# A minibinder for lipoate-protein ligase A

Our target was lipoate-protein ligase A from Gammaproteobacteria, an enzyme that attaches lipoate to other proteins. The site comprised its N-terminal strand and the largely hydrophobic surfaces on either side. Every structure and outcome here came from computation, and no affinity was measured.

Target sequence: MSTLRLLISDSYDPWFNLAVEECIFRQMPATQRVLFLWRNADTVVIGRAQNPWKECNTRRMEEDNVRLARRSSGGGAVFHDLGNTCFTFMAGKPEYDKTISTSIVLNALNALGVSAEASGRNDLVVKTAEGDRKVSGSAYRETKDRGFHHGTLLLNADLSRLANYLNPDKKKTGGERHYLSAFPRDQPHRAAAGDHP

Starting binder: MNRIYARDYVYDSAADLAAIGILALDEHIPPGDLPPSRFLAILFGRLPRRVRRPPRDERSAEARRIERAARRAARRYRR

Co-folded model of the target and the binder:
Amino acid sequence: MSTLRLLISDSYDPWFNLAVEECIFRQMPATQRVLFLWRNADTVVIGRAQNPWKECNTRRMEEDNVRLARRSSGGGAVFHDLGNTCFTFMAGKPEYDKTISTSIVLNALNALGVSAEASGRNDLVVKTAEGDRKVSGSAYRETKDRGFHHGTLLLNADLSRLANYLNPDKKKTGGERHYLSAFPRDQPHRAAAGDHP
Amino acid sequence: MNRIYARDYVYDSAADLAAIGILALDEHIPPGDLPPSRFLAILFGRLPRRVRRPPRDERSAEARRIERAARRAARRYRR
Repeated sequence: MSTLRLLISDSYDPWFNLAVEECIFRQMPATQRVLFLWRNADTVVIGRAQNPWKECNTRRMEEDNVRLARRSSGGGAVFHDLGNTCFTFMAGKPEYDKTISTSIVLNALNALGVSAEASGRNDLVVKTAEGDRKVSGSAYRETKDRGFHHGTLLLNADLSRLANYLNPDKKKTGGERHYLSAFPRDQPHRAAAGDHP
Repeated sequence: MNRIYARDYVYDSAADLAAIGILALDEHIPPGDLPPSRFLAILFGRLPRRVRRPPRDERSAEARRIERAARRAARRYRR
């Protein structure tokens, strides 16, 4: 038998949450598996090596009070609102395996009725008539004795705002073309028959 | 307040981990923010016996140490 430590932040402060993630990762015993769940209020999070002036519409972010934070993993810029839930799976080596954590997230989405599948190295997508729509993105970090896999779950994110703050190349940023919220905020009806709240 | 809550679960398989992940999402996301919350309650009724739910609201000394260290480190992230 093994144990999983679930840690949950009640903060929406991106700098606090990123600091918590780093503190857990540094302090956990190498024999401990961890799941950390966190959410940020309106924030663009950039990857370790990204140039925010190239990747972000900083003027709109300033006008809309959208925070800018840098994470310690690689990959691209993402917009977080409270409809996006972040996960961080941590384990010591050799038990660390990003295919296990990817399968856990994929199985959870499918159990919730979201027919998601893996696409490329870092994404979970839903296939639609208009093409693939991203519902989750991932990034990874490893040291000699441990690793983490963290990512996003677009459960009910505001996808129109996502396009406002990312990628200054407007030819490529087409709003909802590449993304999907699993449970959109503009659909108050239940999927099941006729129930009331 | 910026607080961290901790719970431990016992598991034997990747399926147990997925069930714990679903349970954790239901507790973390308020029902009004996740339309199929009733669906999650039905799914939780099928959790394997070896997945054990610890008491809620438990704050360990470890969680408090992480909170304090994170508050100090967070000021550096803003720079």

In the starting model, binder residues 3 to 11 paired with the target's strand through backbone hydrogen bonds, flanked by the binder's first and third helices. Each variant was made from, and compared with, the best design so far: the parent sequence.

## 1. Pro30 to Arg, Glu62 to Phe

These substitutions were predicted to stabilize the complex, and both entered the parent sequence. In the third helix, Glu62 had formed a salt bridge with target Arg5. Phe62 lay against that arginine and also reached target Gln27 and Met28, so broader packing may have outweighed the lost charge pair. Loop residue 30 made little contact before or after, though its share could not be separated.

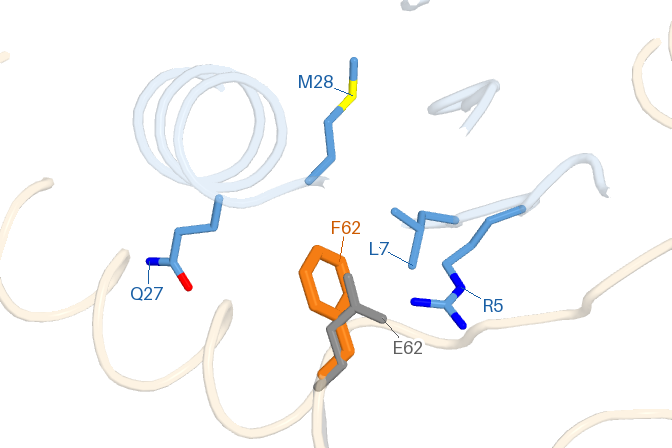
Glu62 to Phe, with the old side chain gray, the new one orange, and target Arg5, Leu7, Gln27 and Met28 blue. These views use one predicted model apiece and draw its polar contacts as dashes; only those that persist from model to model count as bonds in the text.

## 2. Phe62 to Asp, Ala70 to Phe

This pair was predicted to destabilize the complex greatly. Asp62 kept none of the ring's contacts. Further along the helix, Ala70 had nestled against target Phe16, Ala19 and Val20, whereas Phe70 met Cys23 and Ile24. Lost packing, excess bulk or both could have been responsible.

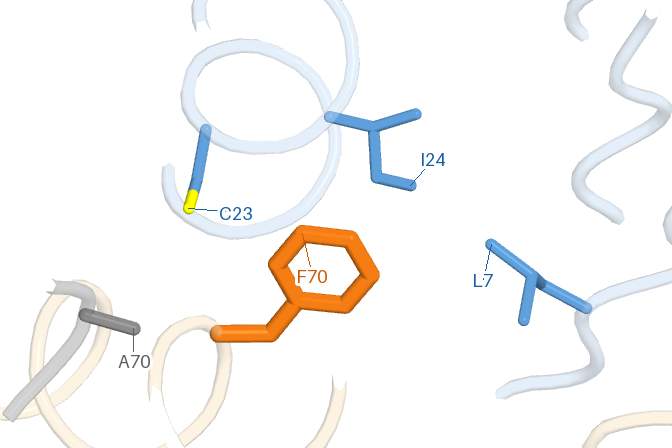
Ala70 to Phe near target Leu7, Cys23 and Ile24, with the old binder overlaid on the new pose.

## 3. Tyr11 to Gln, Tyr77 to Arg

Here the prediction was a less stable complex. Tyr11, ending the binder's strand, had paired with the backbone of target Ser2, covered Thr3 and Leu4, and hydrogen-bonded to Arg33. Gln11 held none of these, and the binder sat differently. In the third helix, Arg77 retained target Trp15 but exchanged Leu18 and Ala19 for Leu68.

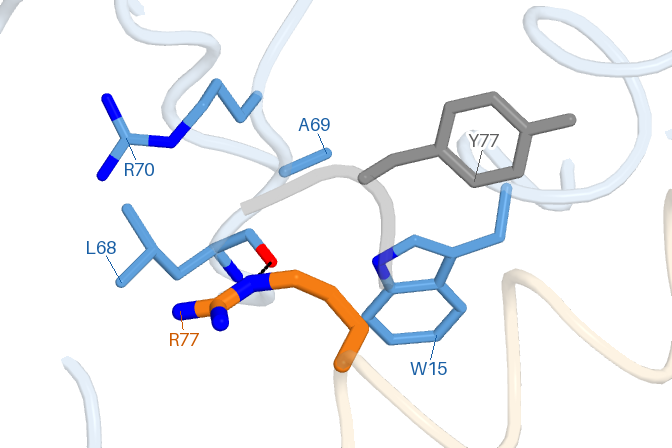
Tyr77 to Arg near target Trp15, Leu68 and Arg70, with the old binder overlaid on the new pose.

## 4. Ala18 to Phe, Phe39 to Arg

Predicted stability stayed about the same. Ala18, in the first helix, had only grazed target Ile104; Phe18 reached a hydrophobic cluster including target Leu35, Phe87 and Phe89 as the binder shifted. In the second helix, Arg39 gave up the phenylalanine's contacts with target Ala111 and Leu112. A gain and a loss may have cancelled.

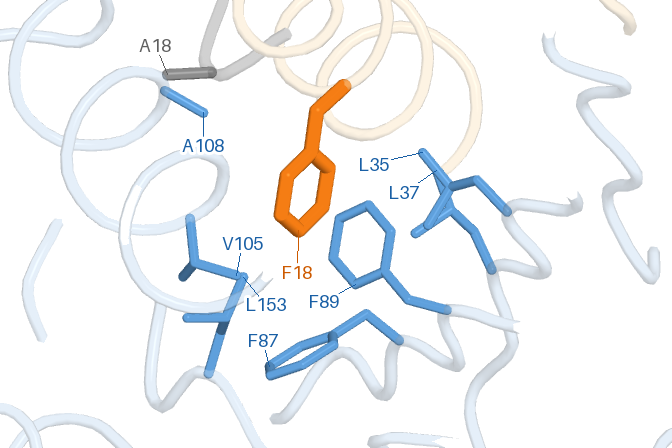
Ala18 to Phe among target Leu35, Leu37, Phe87 and Phe89, with the old binder overlaid on the new pose.

## 5. Leu25 to Tyr, Ala70 to Val

Together, these were predicted to destabilize the complex. Leu25, in the first helix, had rested on target Val105 and Ala108, but Tyr25 met target Leu6 in a shifted pose. Val70 kept alanine's partners. Either larger side chain might have displaced the binder.

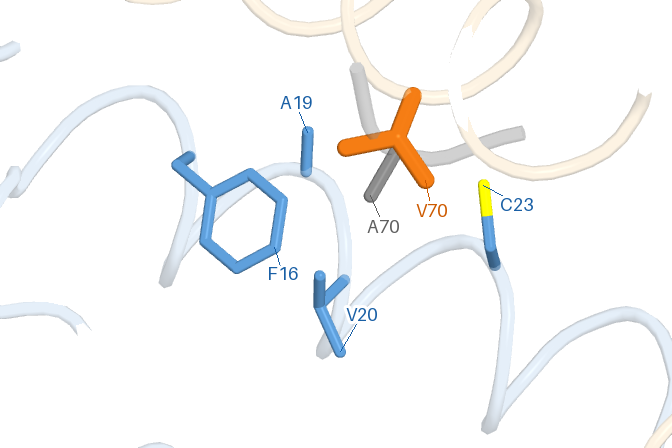
Ala70 to Val beside target Phe16, Ala19, Val20 and Cys23.

## 6. Tyr9 to Phe

This substitution left predicted stability essentially unchanged. Both strand residues paired with the backbone of target Leu4 and leaned on Leu6, suggesting that the hydroxyl was dispensable in this parent sequence.

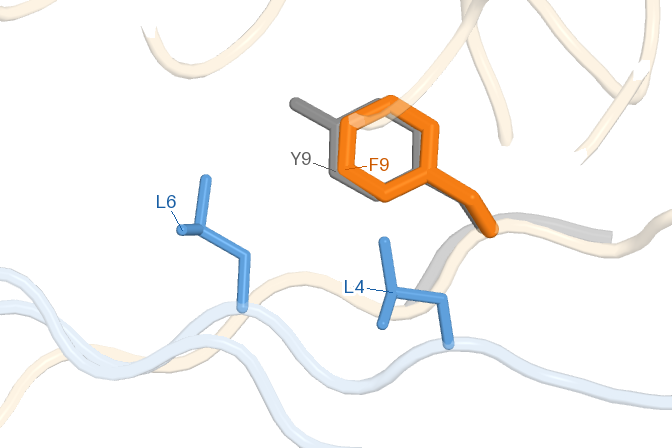
Tyr9 to Phe beside target Leu4 and Leu6.

## 7. Leu34 to Trp

The exchange was predicted neither to stabilize nor to destabilize the complex. Loop residue Leu34 had touched target Phe183, while tryptophan found no lasting partner, so that contact apparently mattered little.

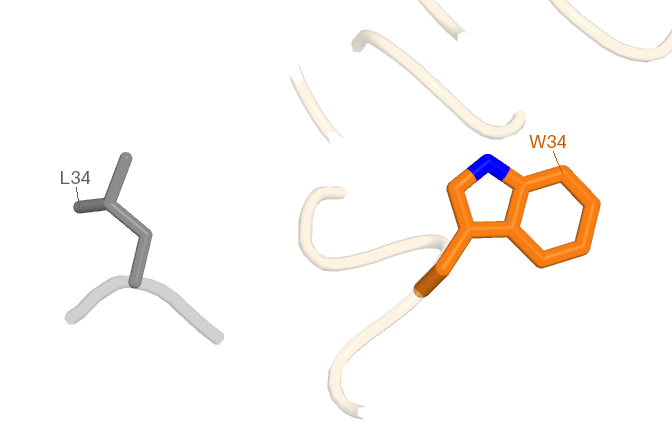
Leu34 to Trp, with the old binder overlaid on the new pose and no target residue near enough to draw.

## 8. Leu17 to Lys

Lysine was predicted to destabilize the complex. Leu17, in the first helix, had packed against target Leu4 and Arg33; Lys17 merely brushed target Ile104. A positive charge was probably ill suited to a spot between a leucine and an arginine.

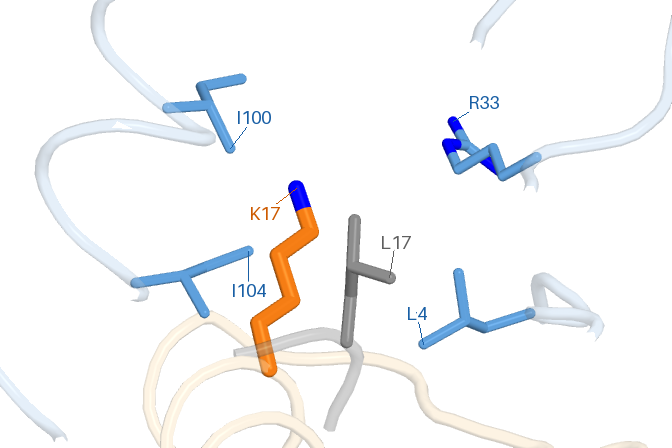
Leu17 to Lys near target Leu4, Arg33, Ile100 and Ile104.

## 9. Leu17 to Thr, Ala24 to Lys

The modelled complex lost stability with these first-helix substitutions. Thr17 let go of target Leu4 and Arg33, and Lys24 lost alanine's contact with target Leu6. Both plausibly made a hydrophobic face too polar.

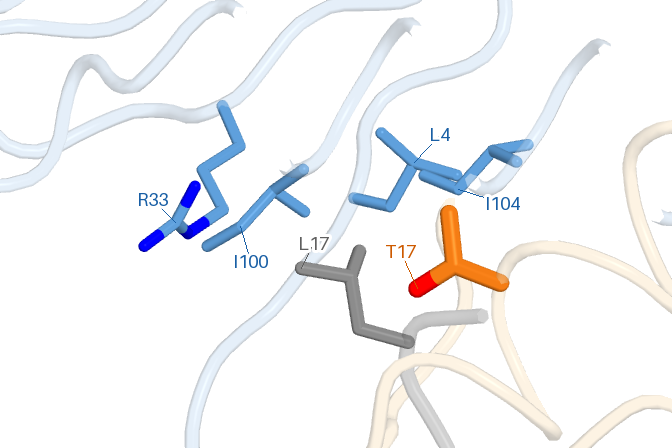
Leu17 to Thr near target Leu4, Arg33, Ile100 and Ile104.

## 10. Leu17 to Ala, Ile20 to Thr

Destabilization was predicted for this pair. Both original side chains had covered target Leu4, and neither smaller replacement did. No charge was introduced, which suggested that losing hydrophobic bulk here was costly in itself.

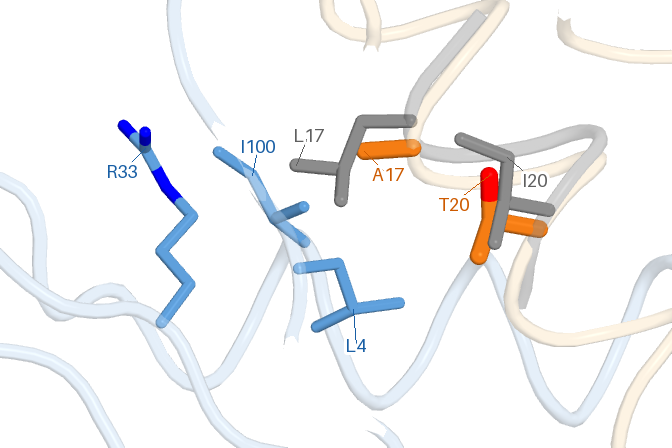
Leu17 to Ala and Ile20 to Thr near target Leu4, Arg33 and Ile100.

## 11. Tyr9 to Arg, Ile66 to Thr

These substitutions were predicted to destabilize the complex severely. Arg9 lost the backbone pairing with target Leu4 and the packing on Leu6, both of which phenylalanine had preserved. In the third helix, Ile66 had spanned target Val20, Cys23, Ile24 and Gln27, whereas Thr66 met Phe16 and Val20. The binder adopted another pose, perhaps because two anchors were weakened together.

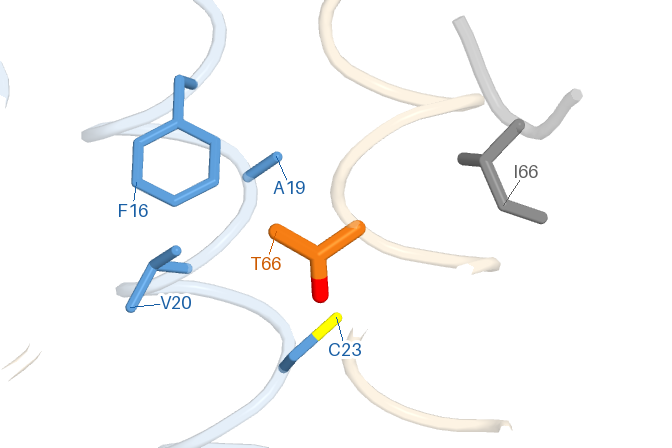
Ile66 to Thr near target Phe16, Ala19, Val20 and Cys23, with the old binder overlaid on the new pose.

## 12. Ile29 to Lys, Tyr77 to Arg

Predicted stability hardly moved. Loop residue 29 still touched target Leu155. Arg77 kept tyrosine's contacts with target Trp15, Leu18 and Ala19, presumably through its long aliphatic stem, and added a hydrogen bond to the backbone of target Arg70. This tolerance made Tyr11 to Gln the likelier cause of the loss in variant 3.

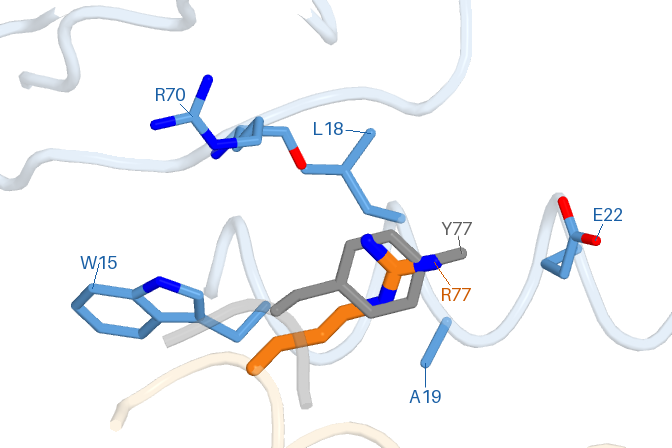
Tyr77 to Arg beside target Trp15, Leu18, Ala19 and Arg70.

## 13. Ala18 to Pro

Proline was predicted to stabilize the complex and joined the parent sequence. Where alanine had skimmed target Ile104, Pro18 settled against Asn107. Binder Ile22 and Leu25 gained contacts with target Ala111 and Leu153, respectively, although others lapsed, including binder Leu17 with target Leu4. Proline can be accommodated early in a helix, and its rigid ring may have adjusted how this one sat.

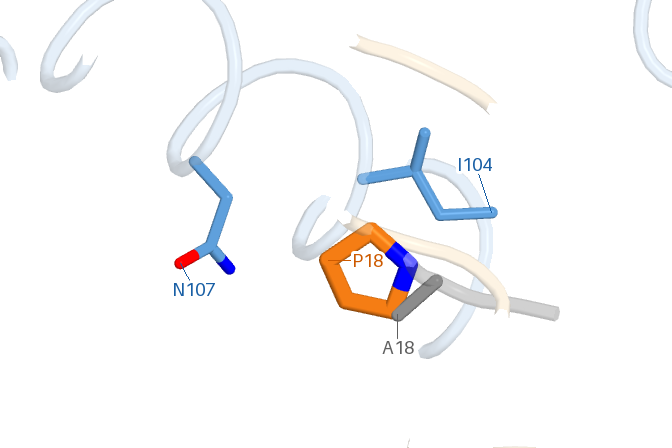
Ala18 to Pro beside target Ile104 and Asn107.

## 14. His28 to Tyr, Ala69 to Glu

A more stable complex was predicted, and both substitutions were carried forward. Tyr28, ending the first helix, kept histidine's contacts with target Ile8, Leu37, Trp38, Arg39 and Thr85 and added a hydrogen bond to the Arg39 backbone. In the third helix, Glu69 hydrogen-bonded to target Gln27, which alanine had scarcely reached. Either new bond could have contributed.

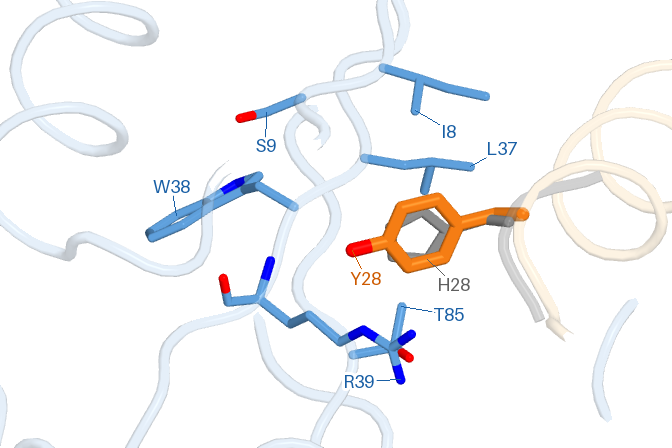
His28 to Tyr among target Ile8, Leu37, Trp38, Arg39 and Thr85.

## 15. Tyr9 to Phe, Arg53 to Ser

This combination was predicted to destabilize the complex. Phe9 again preserved the contacts with target Leu4 and Leu6, and loop residue 53 had no lasting target partner in either form. Binder Leu25 parted from target Leu153, but the contacts offered no clear explanation.

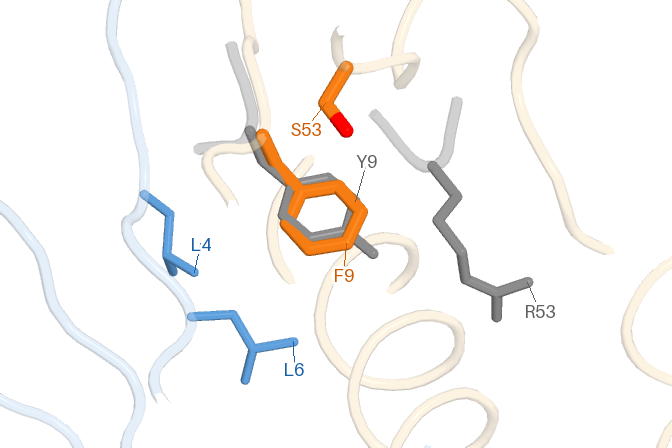
The variant combining Tyr9 to Phe and Arg53 to Ser, with target Leu4 and Leu6.

## 16. Asp33 to Glu

The substitution made no appreciable difference to predicted stability. Either acid at this loop position formed a salt bridge with target Arg39. Binder Leu25 lost target Leu153 here too, arguing against that loss alone explaining variant 15.

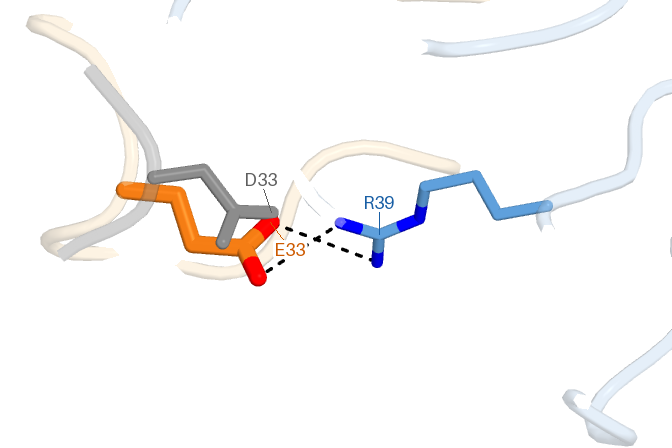
Asp33 to Glu beside target Arg39.

## What the target wanted

The best design was variant 14, carrying Ala18 to Pro, His28 to Tyr, Pro30 to Arg, Glu62 to Phe and Ala69 to Glu. Together these were predicted to stabilize the complex greatly relative to the start, and the interface was modelled with confidence.

Final binder: MNRIYARDYVYDSAADLPAIGILALDEYIRPGDLPPSRFLAILFGRLPRRVRRPPRDERSAFARRIEREARRAARRYRR

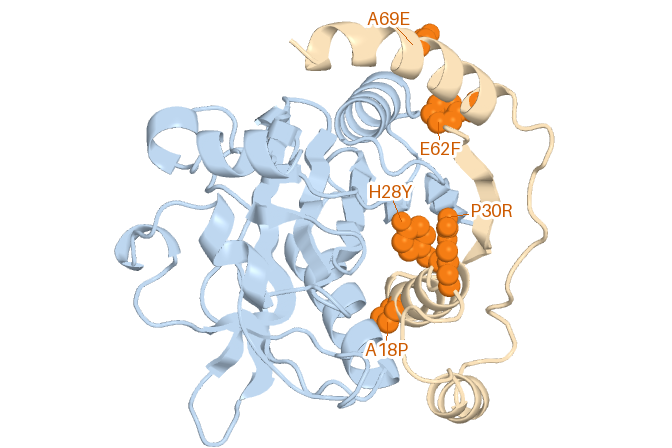
The final complex, with the target pale blue, the binder pale orange and the substituted side chains as orange spheres.

The predictions favored a binder strand paired with the target's N-terminal strand, with aromatic rings at binder positions 9 and 11. On the first helix, they favored hydrophobic Leu17, Ile20, Ala24 and Leu25, proline at 18, and a tyrosine at 28 that both packed and hydrogen-bonded. On the third, the preferred combination was Phe62 against target Arg5 and Met28, hydrophobic Ile66, a small residue at 70, and Glu69 reaching target Gln27.

Binder positions 29, 33, 34 and 77 each tolerated a replacement. The predictions argued against lysine at 17 and, on the less direct evidence of paired substitutions, against polar or smaller residues at the hydrophobic anchors and extra bulk at 25 or 70.